The target is an addiction module toxin of the HicA family.

Target sequence: MTKLPVVSGKDVIKALNRAGFYIHHQKGSHVTLRKKEDVKVRVVVPLHRVIKRGTLRSIIKDAGLSVEEFIELLRG

Starting nanobody sequence: QVQLQESGGGLVQPGGSLRLSCAASGFKVSKSTLSWVRQAPGEGREWVSTILELDDFEYYADSVEGRFTIARDNVKNTLYLLMDSLKSDDTAVYYCARLDSDENGNPRDYWGQGTQVTVSS

Structure prediction before any mutation:
């Protein structure tokens, strides 16, 4: 099982952008991204310096990604 | 009330540079999350860059990262896209946008009219 990386909210947003999500809006410290092909699909990312593992798992799942896919997106 | 007006597009040679401007009214650029989106002929809209309200975090599509810079001028209440090392693939109409949701989660987006950028030899 692939280990979850230690990442910031900024890192997560960059990876999601590469997965076909765009930044839609921000409220406080939370950013909503929507999927380009289906704008009803949305993911909310907190702008923390370190994203808690449980939160990161939920974001990856809501984005429709495997952990392995997410790690590849972090690299570019 | 909320209005966005792009300018600064034009014809440029490959490798050239342009600065796009987006004059905002009805809100403060300094307190907004703002984006550039482009659309080439016959294609869907492609997200280019976003500058976040909080901490001025800047995000770029891979296709433009390292070549484009998003910036804001709070005095002029204007958003910029500084484009360097332009390629033919950058040819598109460029829109600035303030993307938002209403209290029900439905999109409430504000778009400018767009400015044409053409990169050709």
């Amino acid at each position: 099982m692939t280990k979850l990386p230690v990442v910031s909210g900024k890192d997560v947003i960059k990876a999601l952008n590469r997965a076909g999500f765009y930044i839609h809006h921000q409220k406080g410290s939370h950013v909503t991204l929507r999927k380009k092909e289906d704008v009803k699909v949305r993911v909310v990312v907190p702008l923390h310096r370190v994203i808690k593992r449980g939160t990161l798992r939920s974001i990856i799942k809501d984005a429709g990604l495997s952990v392995e896919e997410f790690i590849e997106l972090l690299r570019g | 009330q909320v209005q966005l007006q792009e300018s600064g597009g034009g014809l440029v040679q490959p490798g050239g540079s342009l600065r796009l401007s987006c004059a905002a009214s009805g809100f403060k650029v300094s307190k907004s999350t703002l984006s550039w989106v482009r659309q080439a002929p016959g294609e869907g809209r492609e997200w280019v860059s976003t500058i976040l309200e909080l901490d001025d975090f800047e995000y770029y599509a891979d296709s433009v990262e390292g070549r484009f810079t998003i910036a804001r001028d709070n005095v002029k209440n204007t958003l910029y896209l500084l484009m360097d090392s332009l390629k033919s693939d950058d040819t598109a109409v460029y829109y600035c946008a303030r993307l938002d949701s209403d209290e029900n989660g439905n999109p409430r987006d504000y778009w400018g009219q767009g400015t044409q950028v053409t990169v050709s030899s």

Every structure and every effect on binding described here is a computed estimate, presumably reasonable but not measured.

## Step 1: E53A and L99S

The binder's E53, in CDR2, hydrogen-bonds through its backbone to the target's Q26, while L99, in CDR3, rests against the target's Y22 and H24 (each chain is numbered sequentially). In the E53A/L99S variant, the binder's predicted hold is essentially unchanged.

A53 keeps the backbone bond, which needs no particular side chain. S99 reaches the target's H24 but no longer Y22, at no evident cost. The starting design remains the running best.

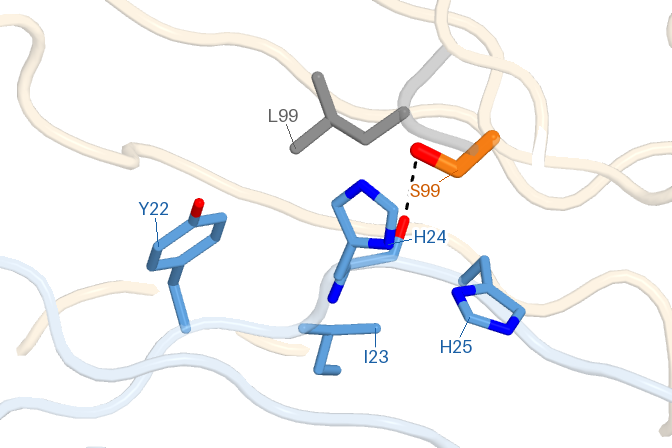
L99S beside target residues Y22 to H25, with the old side chain gray, the new one orange and the target's residues blue. The close-ups each come from a single predicted structure, whose polar contacts are dashed; some don't hold up in repeat predictions, and the text doesn't count them.

## Step 2: T33I and E53T

The binder's T33, in CDR1, hydrogen-bonds to the target's Q26, as does the backbone of E53. Relative to the running best, T33I with E53T is likely neutral for binding.

T53 preserves the backbone bond, and I33 lies against the target's H25 and Q26. Nonpolar contact may roughly repay the lost threonine bond. Neither replacement is kept.

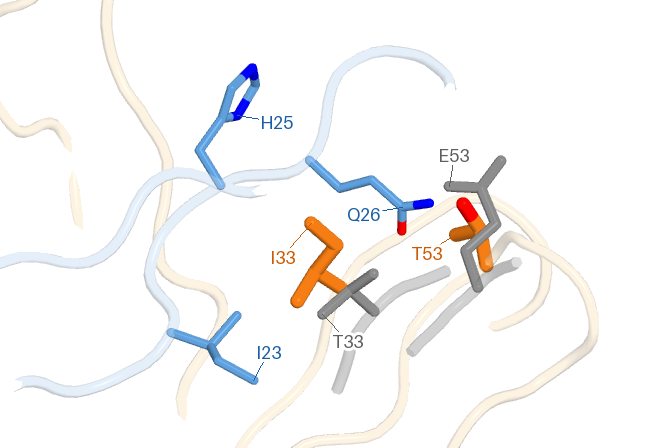
T33I and E53T with the target's I23, H25 and Q26.

## Step 3: L99M and G105D

The binder's L99 contacts the target's Y22 and H24, and G105, also in CDR3, bonds through its backbone to the target's R34. The change to M99 and D105 leaves the modelled hold neither tighter nor looser.

Methionine covers the same two rings. D105 retains the backbone bond and adds salt bridges to the target's R34 and R42, so favorable-looking charge pairs do not guarantee a gain. The pair is set aside.

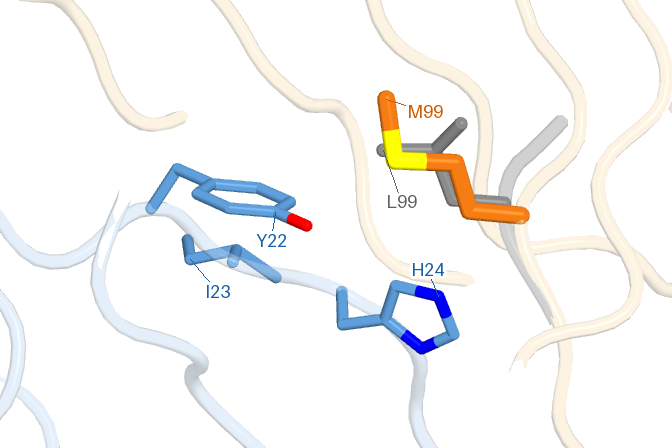
L99M with the target's Y22, I23 and H24.

## Step 4: T33L

Leucine replaces the binder's T33, removing the hydroxyl available to the target's Q26. The T33L variant is predicted to bind about as strongly as the running best.

L33 fits against the target's I23, H25 and Q26, while the binder's L54 loses its backbone bond to that glutamine. Gains and losses seem to cancel, and the starting design stays.

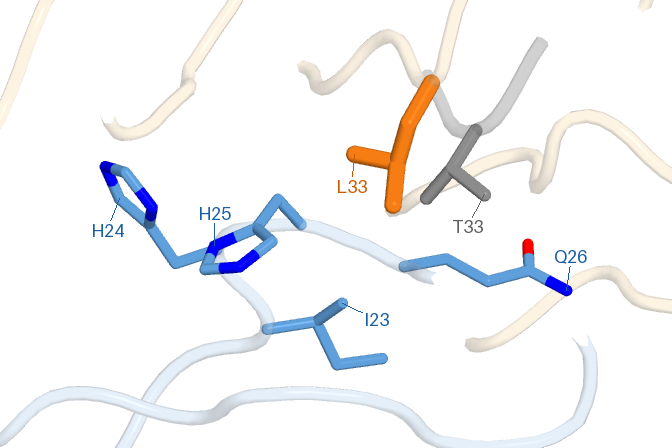
T33L with target residues I23 to Q26.

## Step 5: L54E and D100E

The binder's L54, in CDR2, touches the target's S29 and makes a backbone bond to Q26. D100, in CDR3, makes one to the target's H24. According to the structural model, L54E with D100E leaves binding largely unaffected.

E54 keeps its backbone bond, whereas E100 only grazes the target's H24 and H25. Neither original side chain appears essential here, and the variant is not adopted.

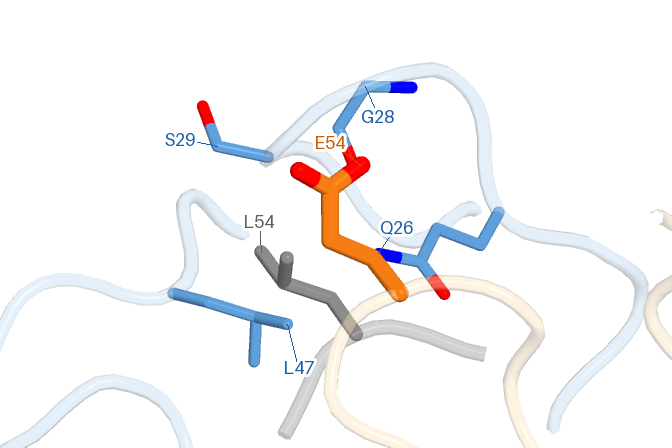
L54E with the target's Q26, G28, S29 and L47.

## Step 6: T33R

Arginine takes the place of the binder's T33, a hydrogen-bond partner of the target's Q26. Relative to the running best, T33R weakens the predicted association.

The variant cannot be placed reliably on the target and is discarded. Since threonine, isoleucine and leucine are all tolerated, arginine is plausibly too long or too highly charged for this site.

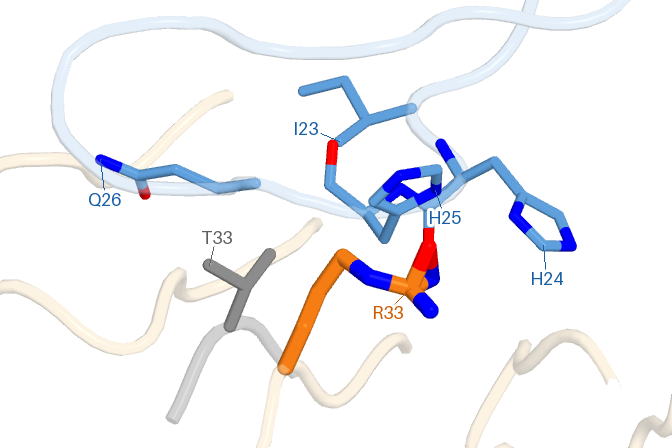
T33R with target residues I23 to Q26.

## Step 7: L54E and D109M

The binder's L54 meets the target's Q26 and S29, and D109, in CDR3, hydrogen-bonds to the target's H24. In the L54E/D109M variant, the computed hold is about the same.

Neither new residue maintains a contact. A new salt bridge between the binder's D55 and the target's K10 may be part of what compensates. The running best stands.

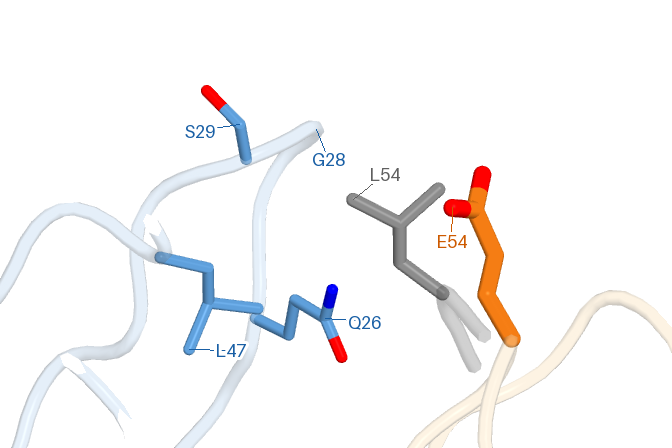
L54E near the target's Q26, G28, S29 and L47.

## Step 8: G105S

Serine adds a small polar side chain at the binder's G105, whose backbone bonds to the target's R34. G105S is expected to be neutral for binding.

S105 has no lasting contact, and the binder's D100 and S101 lose their bonds to the target's H24 and R34, respectively. These bonds may contribute little in the starting design, which is retained.

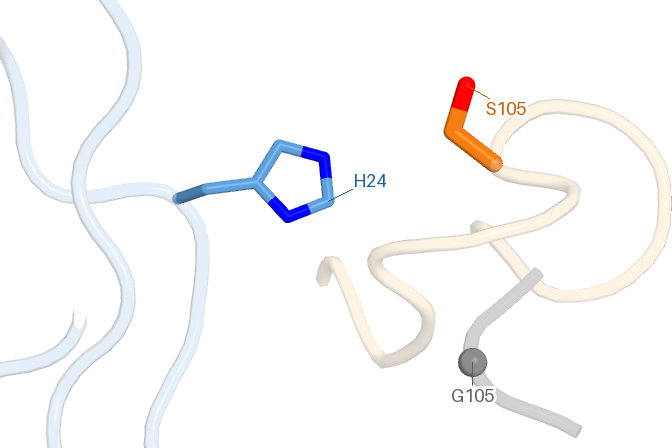
G105S and the target's H24, with the old binder laid onto the new pose.

## Step 9: T33L and S101E

The binder's T33 hydrogen-bonds to the target's Q26, and S101, in CDR3, to the target's R34. The change to L33 and E101 makes the predicted hold tighter.

L33 lies along target residues I23 to Q26. E101 rests on the target's H25 and forms salt bridges with both R34 and R42. Because T33L alone is neutral, the gain probably comes from glutamate reaching two positive charges, though leucine may assist. This variant becomes the running best.

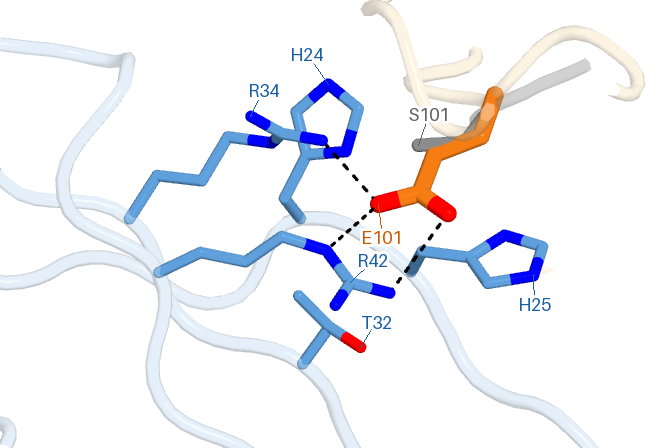
S101E with the target's H25, R34 and R42.

## Step 10: G105R

Arginine replaces the binder's G105, which offers the target's R34 only a backbone bond. The G105R variant seems, in the model, to bind more strongly than the running best.

R105 keeps that bond and lies against the target's R42. Arginines can stack despite their like charges, and the binder's E101 may soften the repulsion. The shorter aspartate and serine brought no gain here, but they were tried without E101. G105R is carried forward.

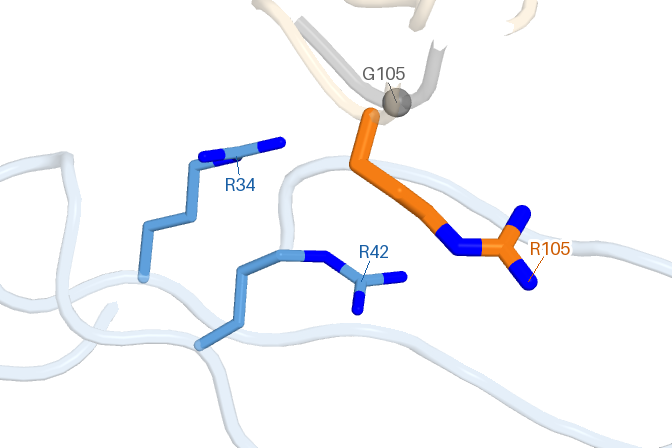
G105R with the target's R34 and R42.

## Step 11: L99I and R105G

The binder's L99 covers the target's Y22 and H24, while R105 engages the target's R34 and R42. According to the structural model, L99I with R105G greatly decreases binding.

No dependable bound arrangement emerges, and the pair is rejected. Restoring glycine undoes the previous gain, but the size of the loss suggests that isoleucine, which branches close to the backbone, also fits poorly.

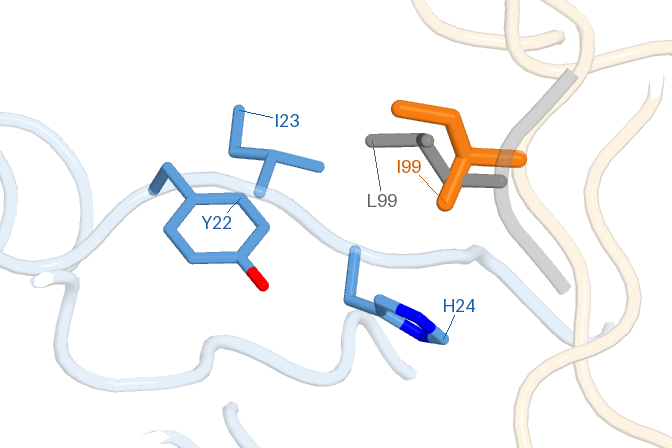
L99I with the target's Y22, I23 and H24.

## Step 12: E101N

The binder's E101, which pairs with the target's R34 and R42, becomes a shorter, uncharged asparagine. Relative to the running best, E101N sharply weakens the computed association.

The complex is too uncertain for its contacts to be read. Serine and asparagine both fare worse than glutamate, which suggests that this position needs negative charge, reach or both. E101 stays.

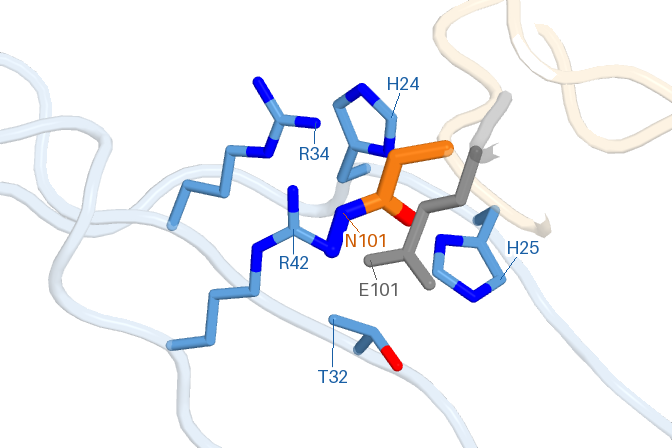
E101N with the target's H25, R34 and R42.

## Step 13: L52Y and E58T

In CDR2, the binder's L52 sits against the target's Q26 and V31, and E58 just brushes the target's K10. In the L52Y/E58T variant, the predicted hold is stronger.

Y52 still rests on the target's Q26 and adds a hydrogen bond to the backbone of G28, which a leucine side chain cannot make. The binder's Y59 also gains a bond to the target's Q26. T58 remains peripheral, so tyrosine is the likelier cause, although neither replacement is tested alone. Both enter the running best.

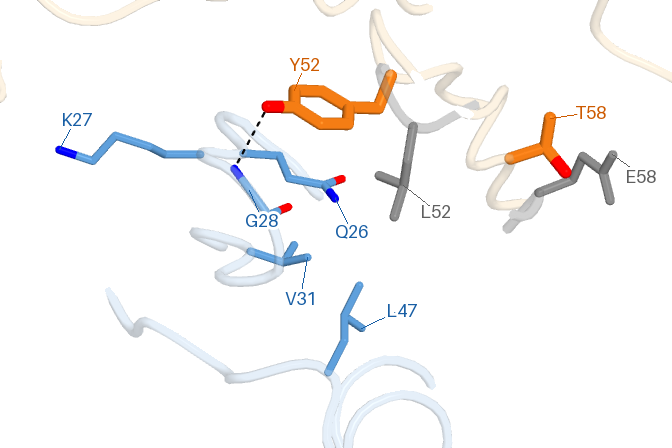
L52Y and E58T with the target's Q26, G28 and V31.

## Step 14: Y52L and P107E

The binder's Y52 engages the target's Q26 and G28, and P107, in CDR3, leans on the target's H24 and R34. Y52L with P107E is expected to be detrimental to binding.

L52 makes only glancing contacts. E107 gains a salt bridge to the target's R34 but leaves H24. Losing the tyrosine bond, the rigid proline or both could explain the decline, and neither replacement is kept.

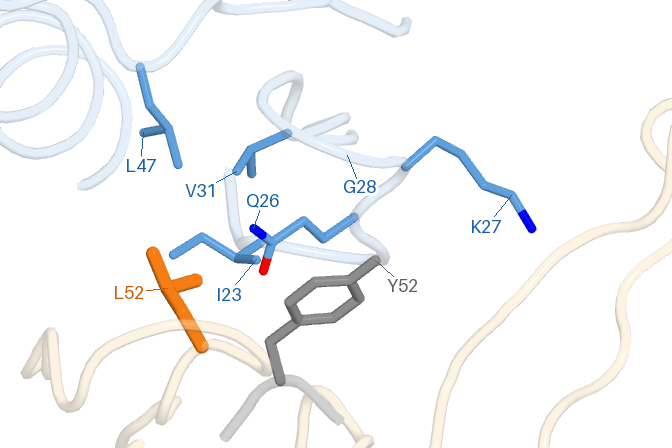
Y52L with the target's Q26, G28, V31 and L47.

## Step 15: D100Y and D109H

The binder's D100 skims the target's H24 and H25, and D109 hydrogen-bonds to that same H24. The change to Y100 and H109 makes the modelled hold much looser.

Y100 remains marginal, while H109 touches the target's H24 and bonds to Y22. These contacts do not explain so large a loss. Exchanging two small acids for rings may disturb CDR3, and the running best keeps both aspartates.

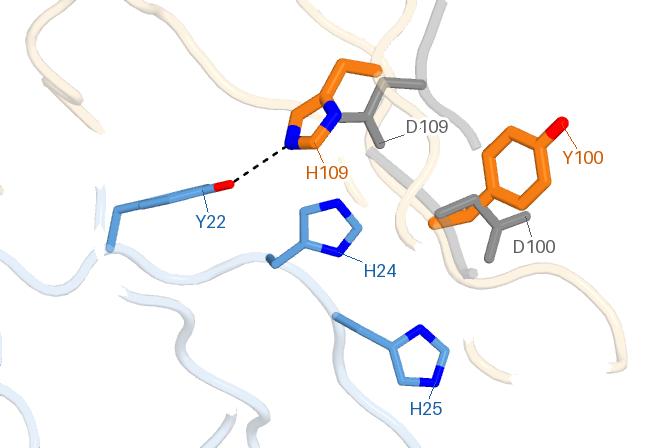
D109H and D100Y with the target's Y22, H24 and H25.

## Step 16: L99T and N106W

The binder's L99 lies on the target's Y22 and H24, whereas N106, in CDR3, hardly reaches the target's R34. The L99T/N106W variant is predicted to bind far less strongly than the running best.

It finds no well-defined position on the target and is dropped. Threonine branches near the backbone, like isoleucine but unlike the tolerated serine and methionine, and tryptophan may crowd the loop. Either could be responsible.

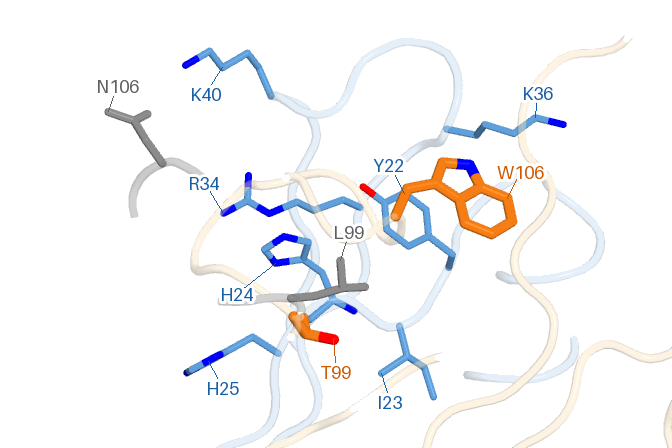
L99T and N106W laid onto the earlier design's pose, with the target's Y22, H24, R34 and K36.

## Step 17: E53A

Alanine replaces the binder's E53, which by now has no persistent contact with the target. According to the structural model, E53A decreases binding.

A53 makes no steady contact either, and the binder's L33 slips off the target's H24. The contacts offer no clear cause. The same replacement belongs to a neutral pair in step 1, so its effect may depend on the surrounding sequence. E53 is retained.

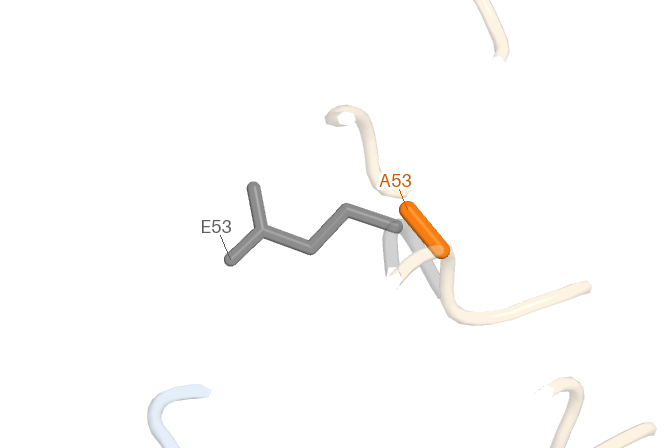
E53A, with no target residue close enough to be drawn.

## Step 18: F57Y and R105K

The binder's F57, in CDR2, lightly touches the target's Q26, and R105 meets the target's R34 and R42. Relative to the running best, F57Y with R105K does not appreciably alter the predicted association.

Y57 settles against the target's Q26 and L47, and K105 reproduces the arginine's contacts. Another long, positive side chain thus appears able to serve, but the running best is unchanged.

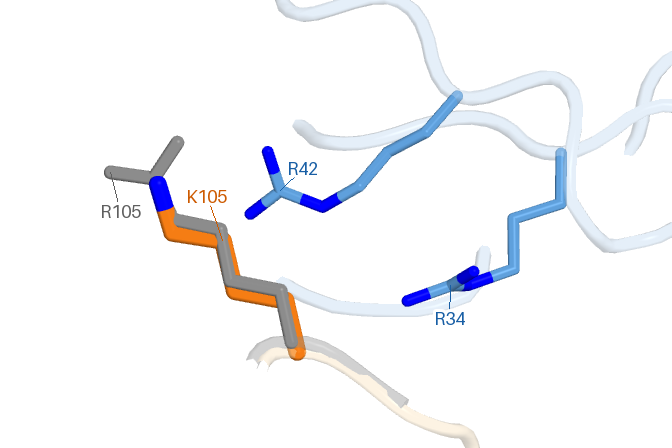
R105K with the target's R34 and R42.

## Step 19: R105W and N106W

Tryptophans replace the binder's R105, which contacts the target's R34 and R42, and its neighbor N106, at the fringe of the interface. In the R105W/N106W variant, the computed hold is far weaker.

No trustworthy complex results, and the pair is rejected. Adjacent bulky rings may distort CDR3. N106W also figures in the large loss of step 16, but it is never tested alone.

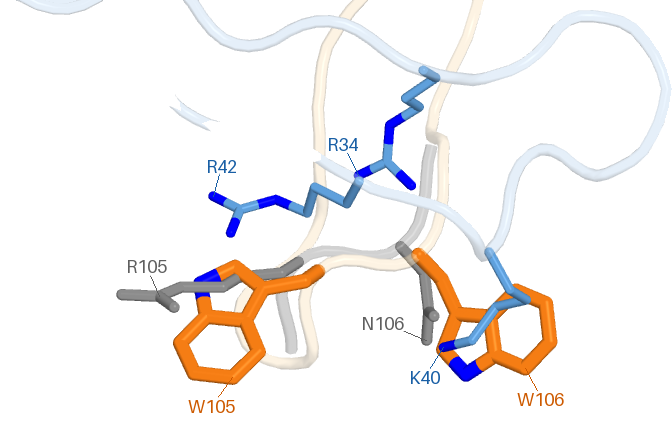
R105W and N106W with the target's R34, K40 and R42.

## The resulting design

The overall best is the design from step 13, carrying T33L, L52Y, E58T, S101E and G105R. It is predicted to bind far better than the starting design, with moderate confidence in the modelled interface.

Final sequence: QVQLQESGGGLVQPGGSLRLSCAASGFKVSKSLLSWVRQAPGEGREWVSTIYELDDFTYYADSVEGRFTIARDNVKNTLYLLMDSLKSDDTAVYYCARLDEDENRNPRDYWGQGTQVTVSS

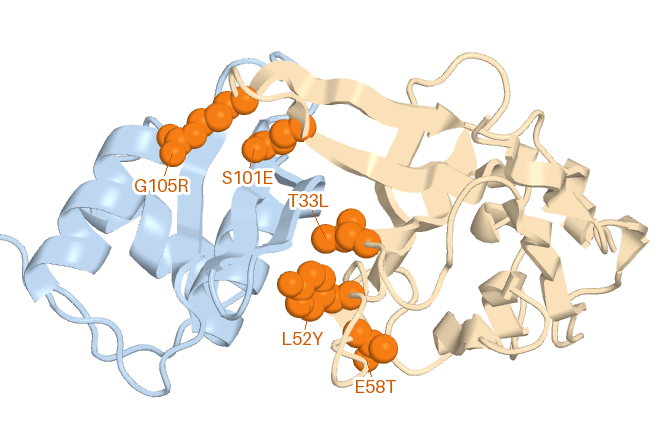
The whole final complex, with the target pale blue, the binder pale orange and the side chains that differ from the start as orange spheres.

The predictions favor a binder that covers target residues Y22 to Q26 with nonpolar and aromatic side chains, supplied here chiefly by the binder's L33, W47, Y52, Y59, L99 and P107. Tyrosine appears to suit position 52 because it can also bond to the backbone of the target's G28. The clearest preference is for glutamate at binder position 101, facing the target's R34 and R42, joined by arginine or perhaps lysine at 105. The binder's D109 bonds to the target's H24, and its framework residues D62 and E65, never varied, offer negative charge to the target's K14 and R18.

The predictions disfavor arginine at binder position 33, asparagine at 101 and, in the improved design, alanine at 53. On the less certain evidence of paired replacements, they also argue against isoleucine or threonine at 99, tryptophan at 105 and 106, and exchanging both D100 and D109 for aromatic residues.